# Side-chain replacements in a minibinder against venom protein 29-like

The target is venom protein 29-like from Centruroides.

Target sequence: MKHFLTFSLIITHFCTAYAFQLDEAKAAYCTLPDDFQTRILECSISRSPEIMDELSDIYDQCVNEYYHYPEKSEAIITYTCDSDIFNDKNVNKCIQEYRKDLPEIDDDEWEKAINALKYCFVNA

Starting binder sequence: MSRRLKRLKAKLQRFLAAQAAGSGNPNGFVDLFYNFFGGDPNDDNDERKERFKEEFEELQPIYSERVLRYYRELIEEEEKKE

All structures and binding effects described here are computed, not measured, and may be mistaken.

## Aromatic positions in helices 2 and 3

Round 1 makes Y34E+F37Y in the binder's helix 2, where Tyr34 rests against target Trp110 and Phe37 sits among target Met52, Leu55, Ile105 and Trp110. Predicted binding is about unchanged, so the starting design remains the running best. Glu34 finds no steady partner, while Tyr37 trades Trp110 for Ala113 and hydrogen-bonds through its backbone to target Arg99. Keeping a ring at 37 probably preserves most of the hydrophobic fit.

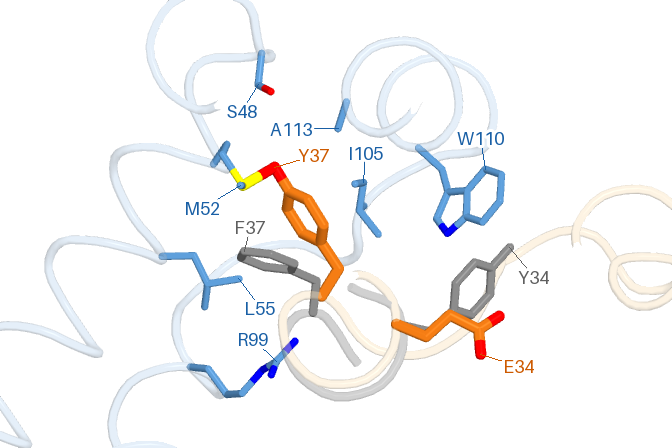
Y34E+F37Y near target Met52, Leu55, Ile105 and Trp110, with old side chains gray, new ones orange and target residues blue. Here and below, any dashes link polar atoms that lie close in one sampled model; the text follows the consensus of the predictions, so the two can differ.

Round 2 tests S23F+F52L. The binder's loop residue Ser23 touches target Glu24, and Phe52 in helix 3 lies against target Glu111 and Ile114. The pair makes little difference to predicted binding and is not kept. Phe23 still meets Glu24, and Leu52 retains Ile114, which may be the more useful partner for a nonpolar side chain.

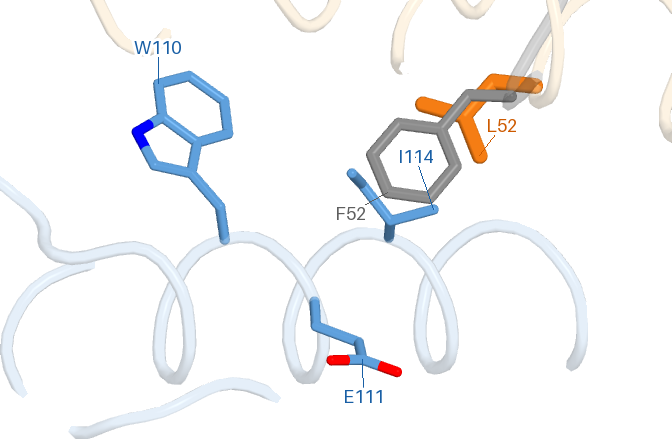
F52L beside target Trp110, Glu111 and Ile114.

Round 3 combines A18G+Y71E. Binder Ala18 in helix 1 only grazes target Ala27, whereas Tyr71 in helix 3 covers target Pro33 and hydrogen-bonds to the backbone of Thr31. The variant is predicted to bind far worse and is dropped. It has no reliable placement on the target, so its contacts cannot be read. Glycine can destabilize a helix and glutamate is a poor cover for proline, so either could contribute.

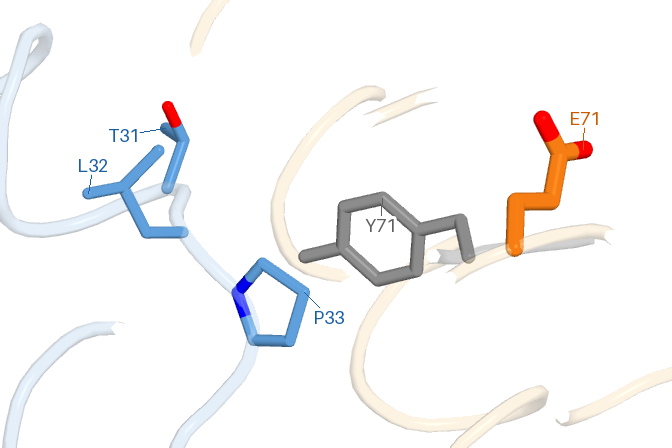
Y71E, overlaid on the earlier design's pose, near target Thr31, Leu32 and Pro33.

## The loops flanking helix 2

In round 4, G24Y replaces a binder loop glycine that brushes target Ala27 and Ala28. Worse binding is predicted, and the glycine stays. Tyr24 does settle against Ala28, but farther away binder Phe52 loses target Glu111. The loop may need the backbone freedom of glycine more than an added contact.

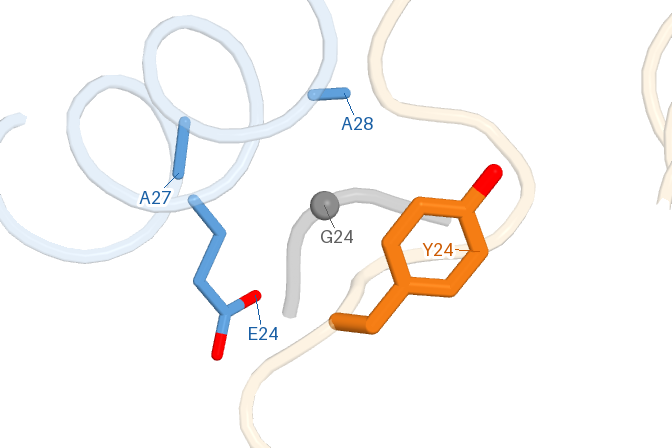
G24Y near target Glu24, Ala27 and Ala28.

Round 5 makes N25W at the next binder position, where asparagine has only a marginal contact with target Ala28. The variant is predicted to bind about as well as the running best and is set aside. Trp25 reaches target Phe121, but binder Pro26, Phe29 and Leu59 already surround that ring, so more coverage may add little.

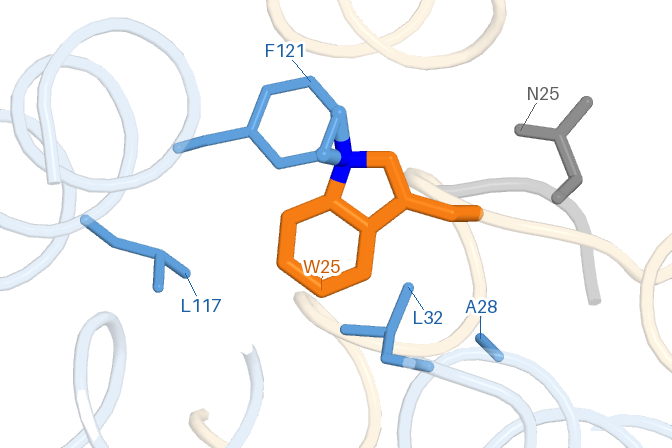
N25W near target Ala28, Leu32, Leu117 and Phe121.

Round 6 introduces N42D in the loop after helix 2, where binder Asn42 just skims target Tyr18. Predicted binding holds level, and the replacement is not adopted. Asp42 has no lasting contact with the target, which suggests that its new charge mostly faces solvent.

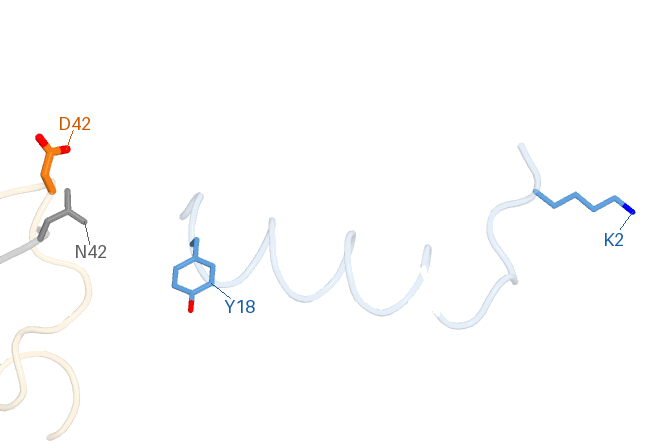
N42D near target Lys2 and Tyr18.

## Helix 3 and its neighbours

Round 7 returns to binder Phe52, which contacts target Glu111 and Ile114, with F52H. No clear change in binding is predicted, and phenylalanine stays. His52 keeps Ile114 and hydrogen-bonds to Glu111, a gain that may merely offset the cost of a more polar ring. Like leucine earlier, it seems to supply enough bulk to cover Ile114.

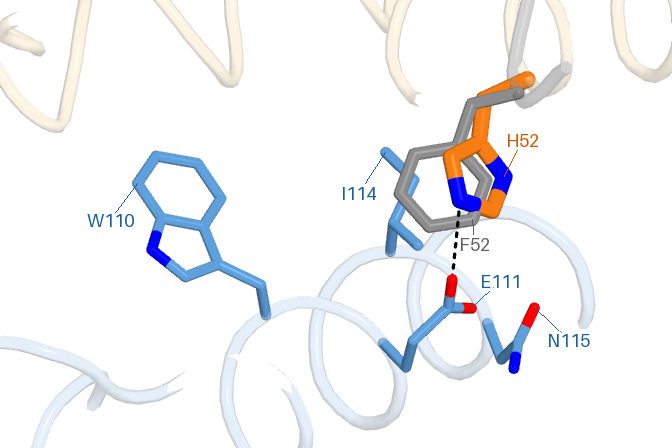
F52H beside target Glu111 and Ile114.

Round 8 pairs K11E+Y71M. Binder Lys11 in helix 1 touches target Thr31, hydrogen-bonds to the Leu32 backbone and forms a salt bridge with Asp34, while binder Tyr71 engages Thr31 and Pro33. The prediction is essentially a tie, leaving the running best in place. Glu11 bonds to the Asp34 backbone despite their like charges, and binder Arg14 takes over the lysine's former contacts, probably cushioning the reversal. Met71 lacks the tyrosine's hydrogen bond but still covers Pro33.

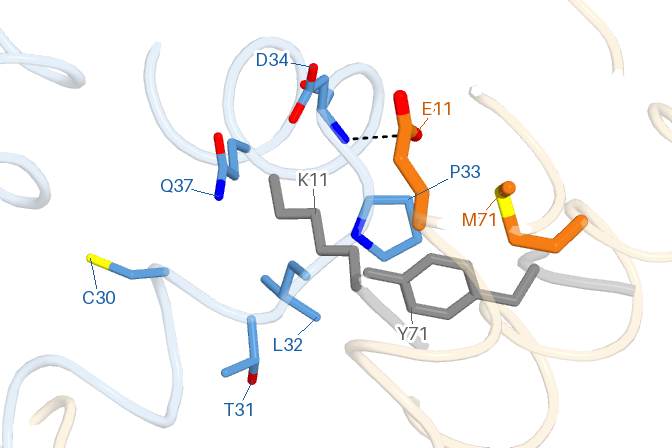
K11E+Y71M near target Thr31, Leu32, Pro33 and Asp34.

Round 9 tests F29W+L74V. Binder Phe29 in helix 2 nestles among target Ala28, Tyr29, Leu117 and Phe121, and Leu74 in helix 3 leans on target Pro33. This design is predicted to bind worse and is discarded. Trp29 adds target Leu32, Ile40 and a hydrogen bond to the Ala28 backbone, but Val74 falls short of Pro33, and binder Tyr70 loses target Phe36 and its bond to Arg39. Crowding at 29 or thinner coverage at 74 could be responsible.

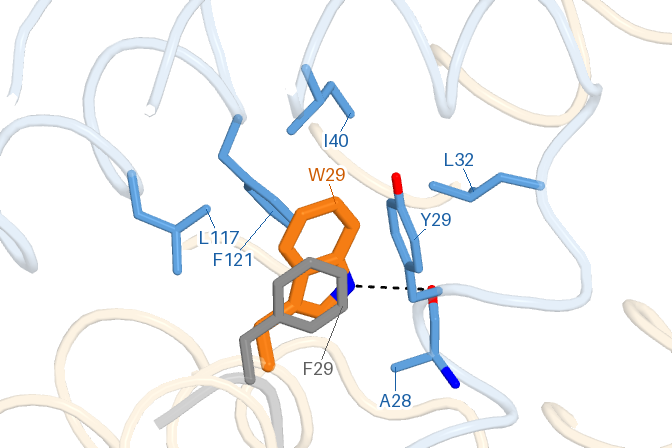
F29W among target Ala28, Tyr29, Leu32, Ile40, Leu117 and Phe121.

Round 10 makes N25Q, lengthening the binder loop residue that lightly touches target Ala28. It leaves predicted binding much as it was and is not carried forward. Gln25 makes the same faint contact. Since tryptophan is also neutral here, this side chain appears to matter little.

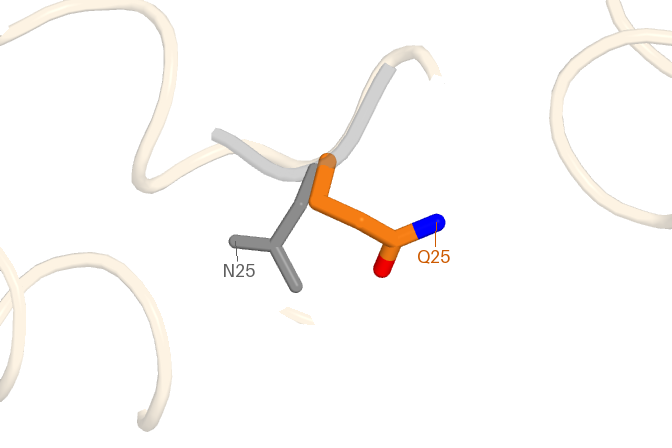
N25Q, with no target residue near enough to be drawn.

In round 11, Y63I replaces a helix 3 tyrosine that touches target Leu32 and hydrogen-bonds to the Ala28 backbone. The two designs are predicted to bind similarly, so tyrosine remains. Ile63 gives up both contacts and turns to target Phe121, while binder Leu59 and Arg66 gain target Val122 and Asn123. This repacking may compensate for the losses.

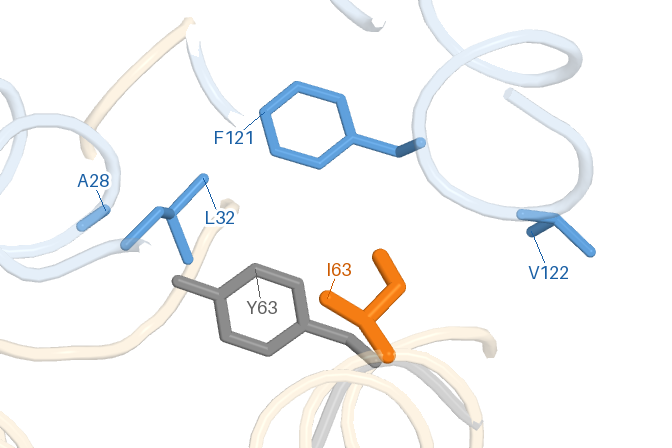
Y63I near target Ala28, Leu32, Phe121 and Val122.

## The hydrophobic face and its charged rim

Round 12 combines F36K+F52L. Binder Phe36 in helix 2 lies among target Tyr59, Tyr79, Thr80 and Phe86, with its backbone bonded to Tyr59 and Arg99, and binder Phe52 touches target Glu111 and Ile114. Far worse binding is predicted, and neither replacement is kept. Lys36 retains only Phe86 and a hydrogen bond to Tyr79, while Leu52 again holds Ile114. Because F52L was part of a neutral pair in round 2, the likelier cause is the charged lysine entering a largely aromatic pocket.

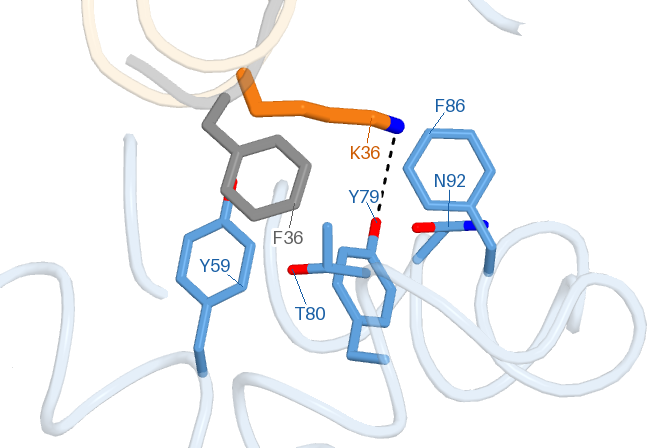
F36K near target Tyr59, Tyr79, Thr80 and Phe86.

Round 13 makes F37Y+E55Y. Binder Phe37 contacts target Met52, Leu55, Ile105 and Trp110, and Glu55 in helix 3 forms a salt bridge with target Lys118. The pair is predicted to bind worse and is abandoned. Tyr55 lies along Lys118 without pairing with its charge, Tyr37 loses Ile105, and binder Phe33 loses target Ala113 and Ile114. The missing salt bridge is a plausible cause, since F37Y was tolerated alongside Y34E, though neither replacement is tested alone.

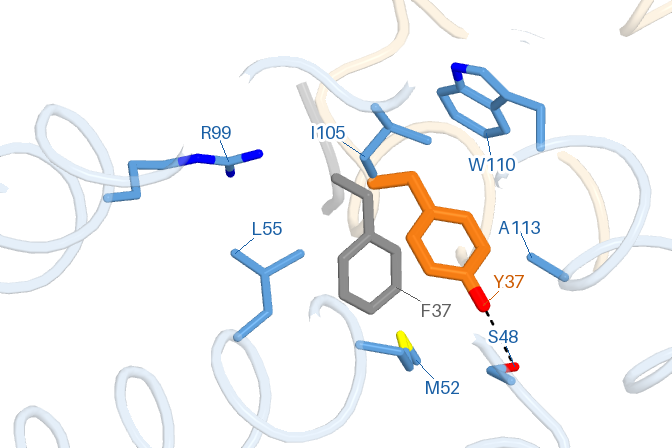
F37Y among target Met52, Leu55, Ile105 and Trp110.

## The far end of helix 3 and the flanks of helix 2

Round 14 introduces V67T in helix 3, where binder Val67 touches target Leu32 and Phe36. The variant is predicted to bind better and becomes the running best. Thr67, similar in shape but more polar, keeps only Leu32. Elsewhere, binder Arg66 is no longer close to the like-charged target Arg39, and binder Arg48 and Leu59 gain target Glu111 and Val122. A small shift of the helix may explain the benefit, which the threonine's own contacts do not.

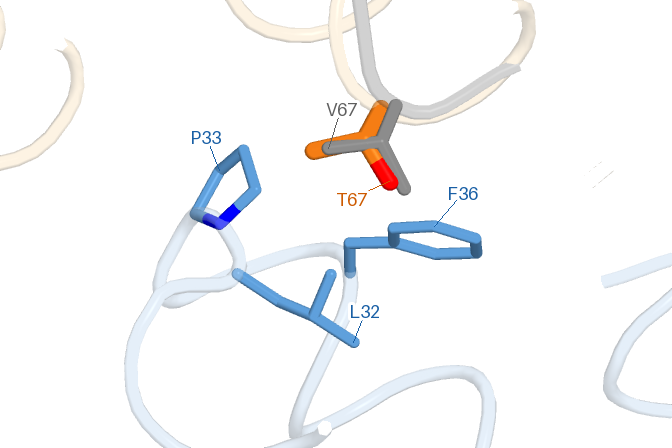
V67T beside target Leu32, Pro33 and Phe36.

Round 15 tests Y71A on this new background, removing the binder ring that covers target Pro33 and bonds to the Thr31 backbone. Predicted binding is far worse, so Tyr71 stays. Ala71 scarcely reaches Pro33, and binder Phe37 and Arg48 lose their links to target Arg99 and Glu111. Together with the methionine and glutamate variants, this suggests that sizeable nonpolar coverage of Pro33 matters more than the hydrogen bond.

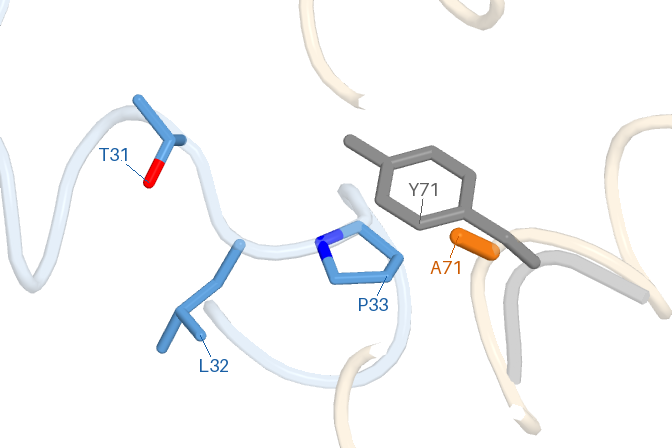
Y71A near target Thr31, Leu32 and Pro33.

Round 16 pairs S23K+L32V. In the running best, binder Ser23 grazes target Ala27, and binder Leu32 in helix 2 contacts target Ala25, Lys26 and Thr80. The effect on predicted binding is negligible, and the pair is not retained. Lys23 lies against target Glu24, while Val32 keeps only Lys26. A smaller nonpolar side chain seems acceptable at 32, at least in this combination.

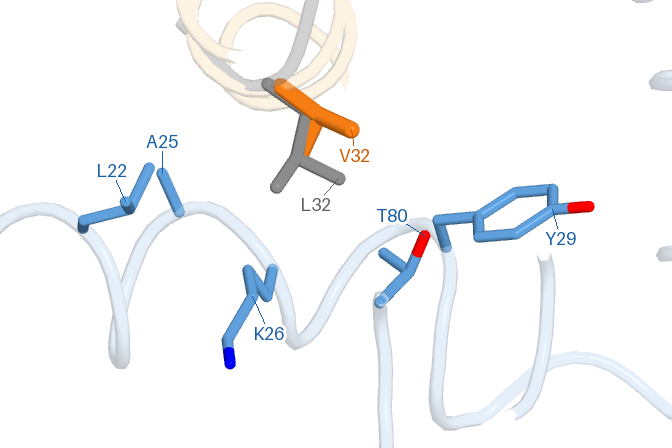
L32V near target Ala25, Lys26 and Thr80.

Round 17 makes L32R, replacing the same binder leucine beside target Ala25, Lys26 and Thr80. This variant is predicted to bind far worse and is rejected. Arg32 forms a salt bridge with target Asp23, bonds to the Thr80 backbone and touches Phe86. However, binder Pro26 loses target Phe121, binder Phe36 loses its backbone bond to target Tyr59, and binder Arg66 again approaches target Arg39. Accommodating the long, charged side chain probably displaces the binder at a cost the new bonds cannot repay.

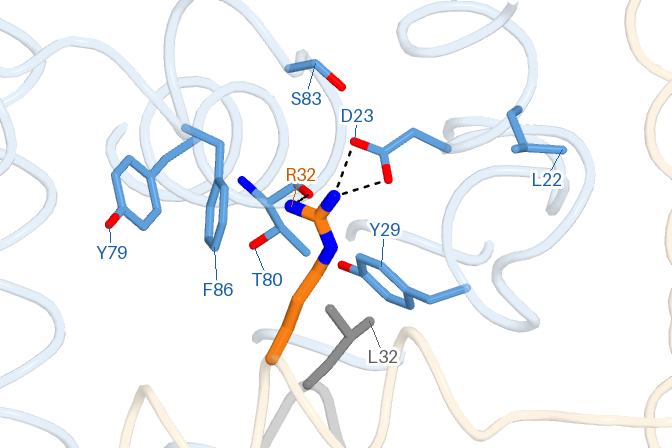
L32R near target Asp23, Thr80 and Phe86.

Round 18 combines G38T+Y70H. Binder Gly38, at the end of helix 2, is in slight contact with target Arg99. Binder Tyr70 in helix 3 touches target Phe36 and Arg39 and hydrogen-bonds to Arg39 and the Ala124 backbone. Better binding is predicted, and both replacements join V67T in the running best. Thr38 bonds through its backbone to Arg99, while His70 lies against target Pro33, Asp35 and Phe36 and hydrogen-bonds to Asp35. Threonine may steady the backbone, and the compact histidine may suit the acidic neighbour, but their contributions cannot be separated.

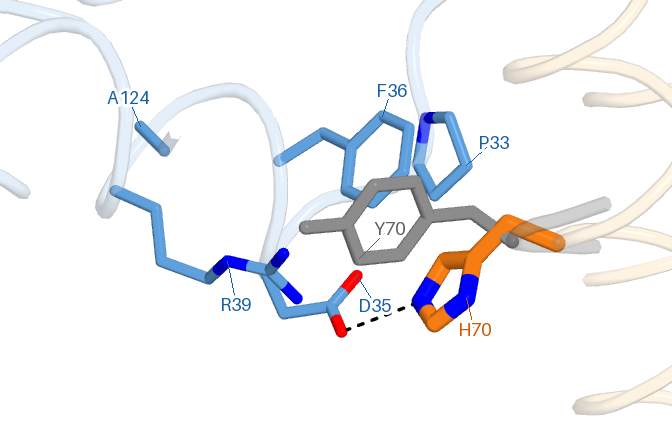
Y70H near target Pro33, Asp35, Phe36 and Arg39.

Round 19 makes Y63F. Binder Tyr63 now touches target Ala28, Leu32 and Phe121 and hydrogen-bonds to the Ala28 backbone. The variant is predicted to bind worse, so the running best stands. Phe63 keeps Leu32 and Phe121 but loses Ala28, and distant hydrogen bonds from binder Gly39 and Arg48 also disappear. Isoleucine lacked the hydroxyl too and was neutral on the starting background, so the bond's value probably depends on the surrounding packing.

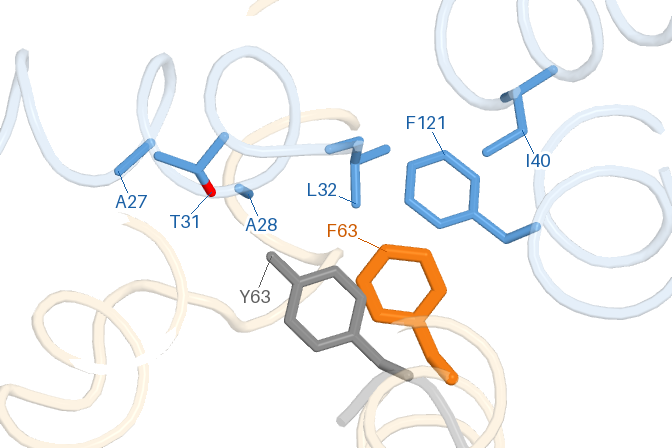
Y63F near target Ala28, Leu32 and Phe121.

## The resulting interface

The best design overall carries G38T+V67T+Y70H. It is predicted to bind far better than the starting design, and its interface is modelled with confidence.

Final binder sequence: MSRRLKRLKAKLQRFLAAQAAGSGNPNGFVDLFYNFFTGDPNDDNDERKERFKEEFEELQPIYSERTLRHYRELIEEEEKKE

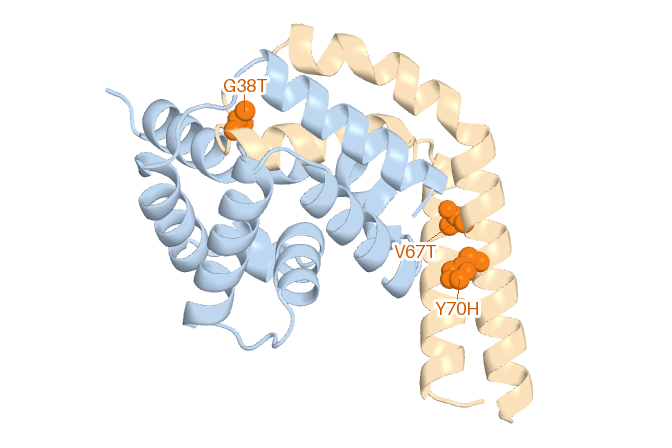
The final complex, with the target pale blue, the binder pale orange and side chains that differ from the start as orange spheres.

The predictions favor an aromatic core on the binder's helix 2. Phe29 meets target Tyr29, Leu117 and Phe121, Phe33 and Phe37 cover target Met52 and Trp110, and Phe36 lies against target Tyr59. Binder Phe56 and Leu59 extend this surface over target Ile114, Leu117 and Phe121, although they, like Phe33, were never varied. Binder position 32 appears to need a modest nonpolar side chain.

Along helix 3, the predictions favor a large nonpolar or aromatic residue at 71 over target Pro33, threonine at 67, and tyrosine over phenylalanine at 63. Histidine at 70, facing target Asp35, is favored together with threonine at 38. At the rim, binder Lys11, Arg48, Arg51 and Glu55 complement target Asp34, Asp107, Glu111 and Lys118. Binder positions 23, 25, 42 and 52 tolerate the alternatives tried.

The predictions argue against long positive side chains at binder positions 32 and 36, a small residue at 71, and a bulky one in place of Gly24. On evidence from paired replacements only, they also favor keeping Phe29, Glu55 and Leu74. A new contact is not enough for better predicted binding, particularly when it disturbs those already in place.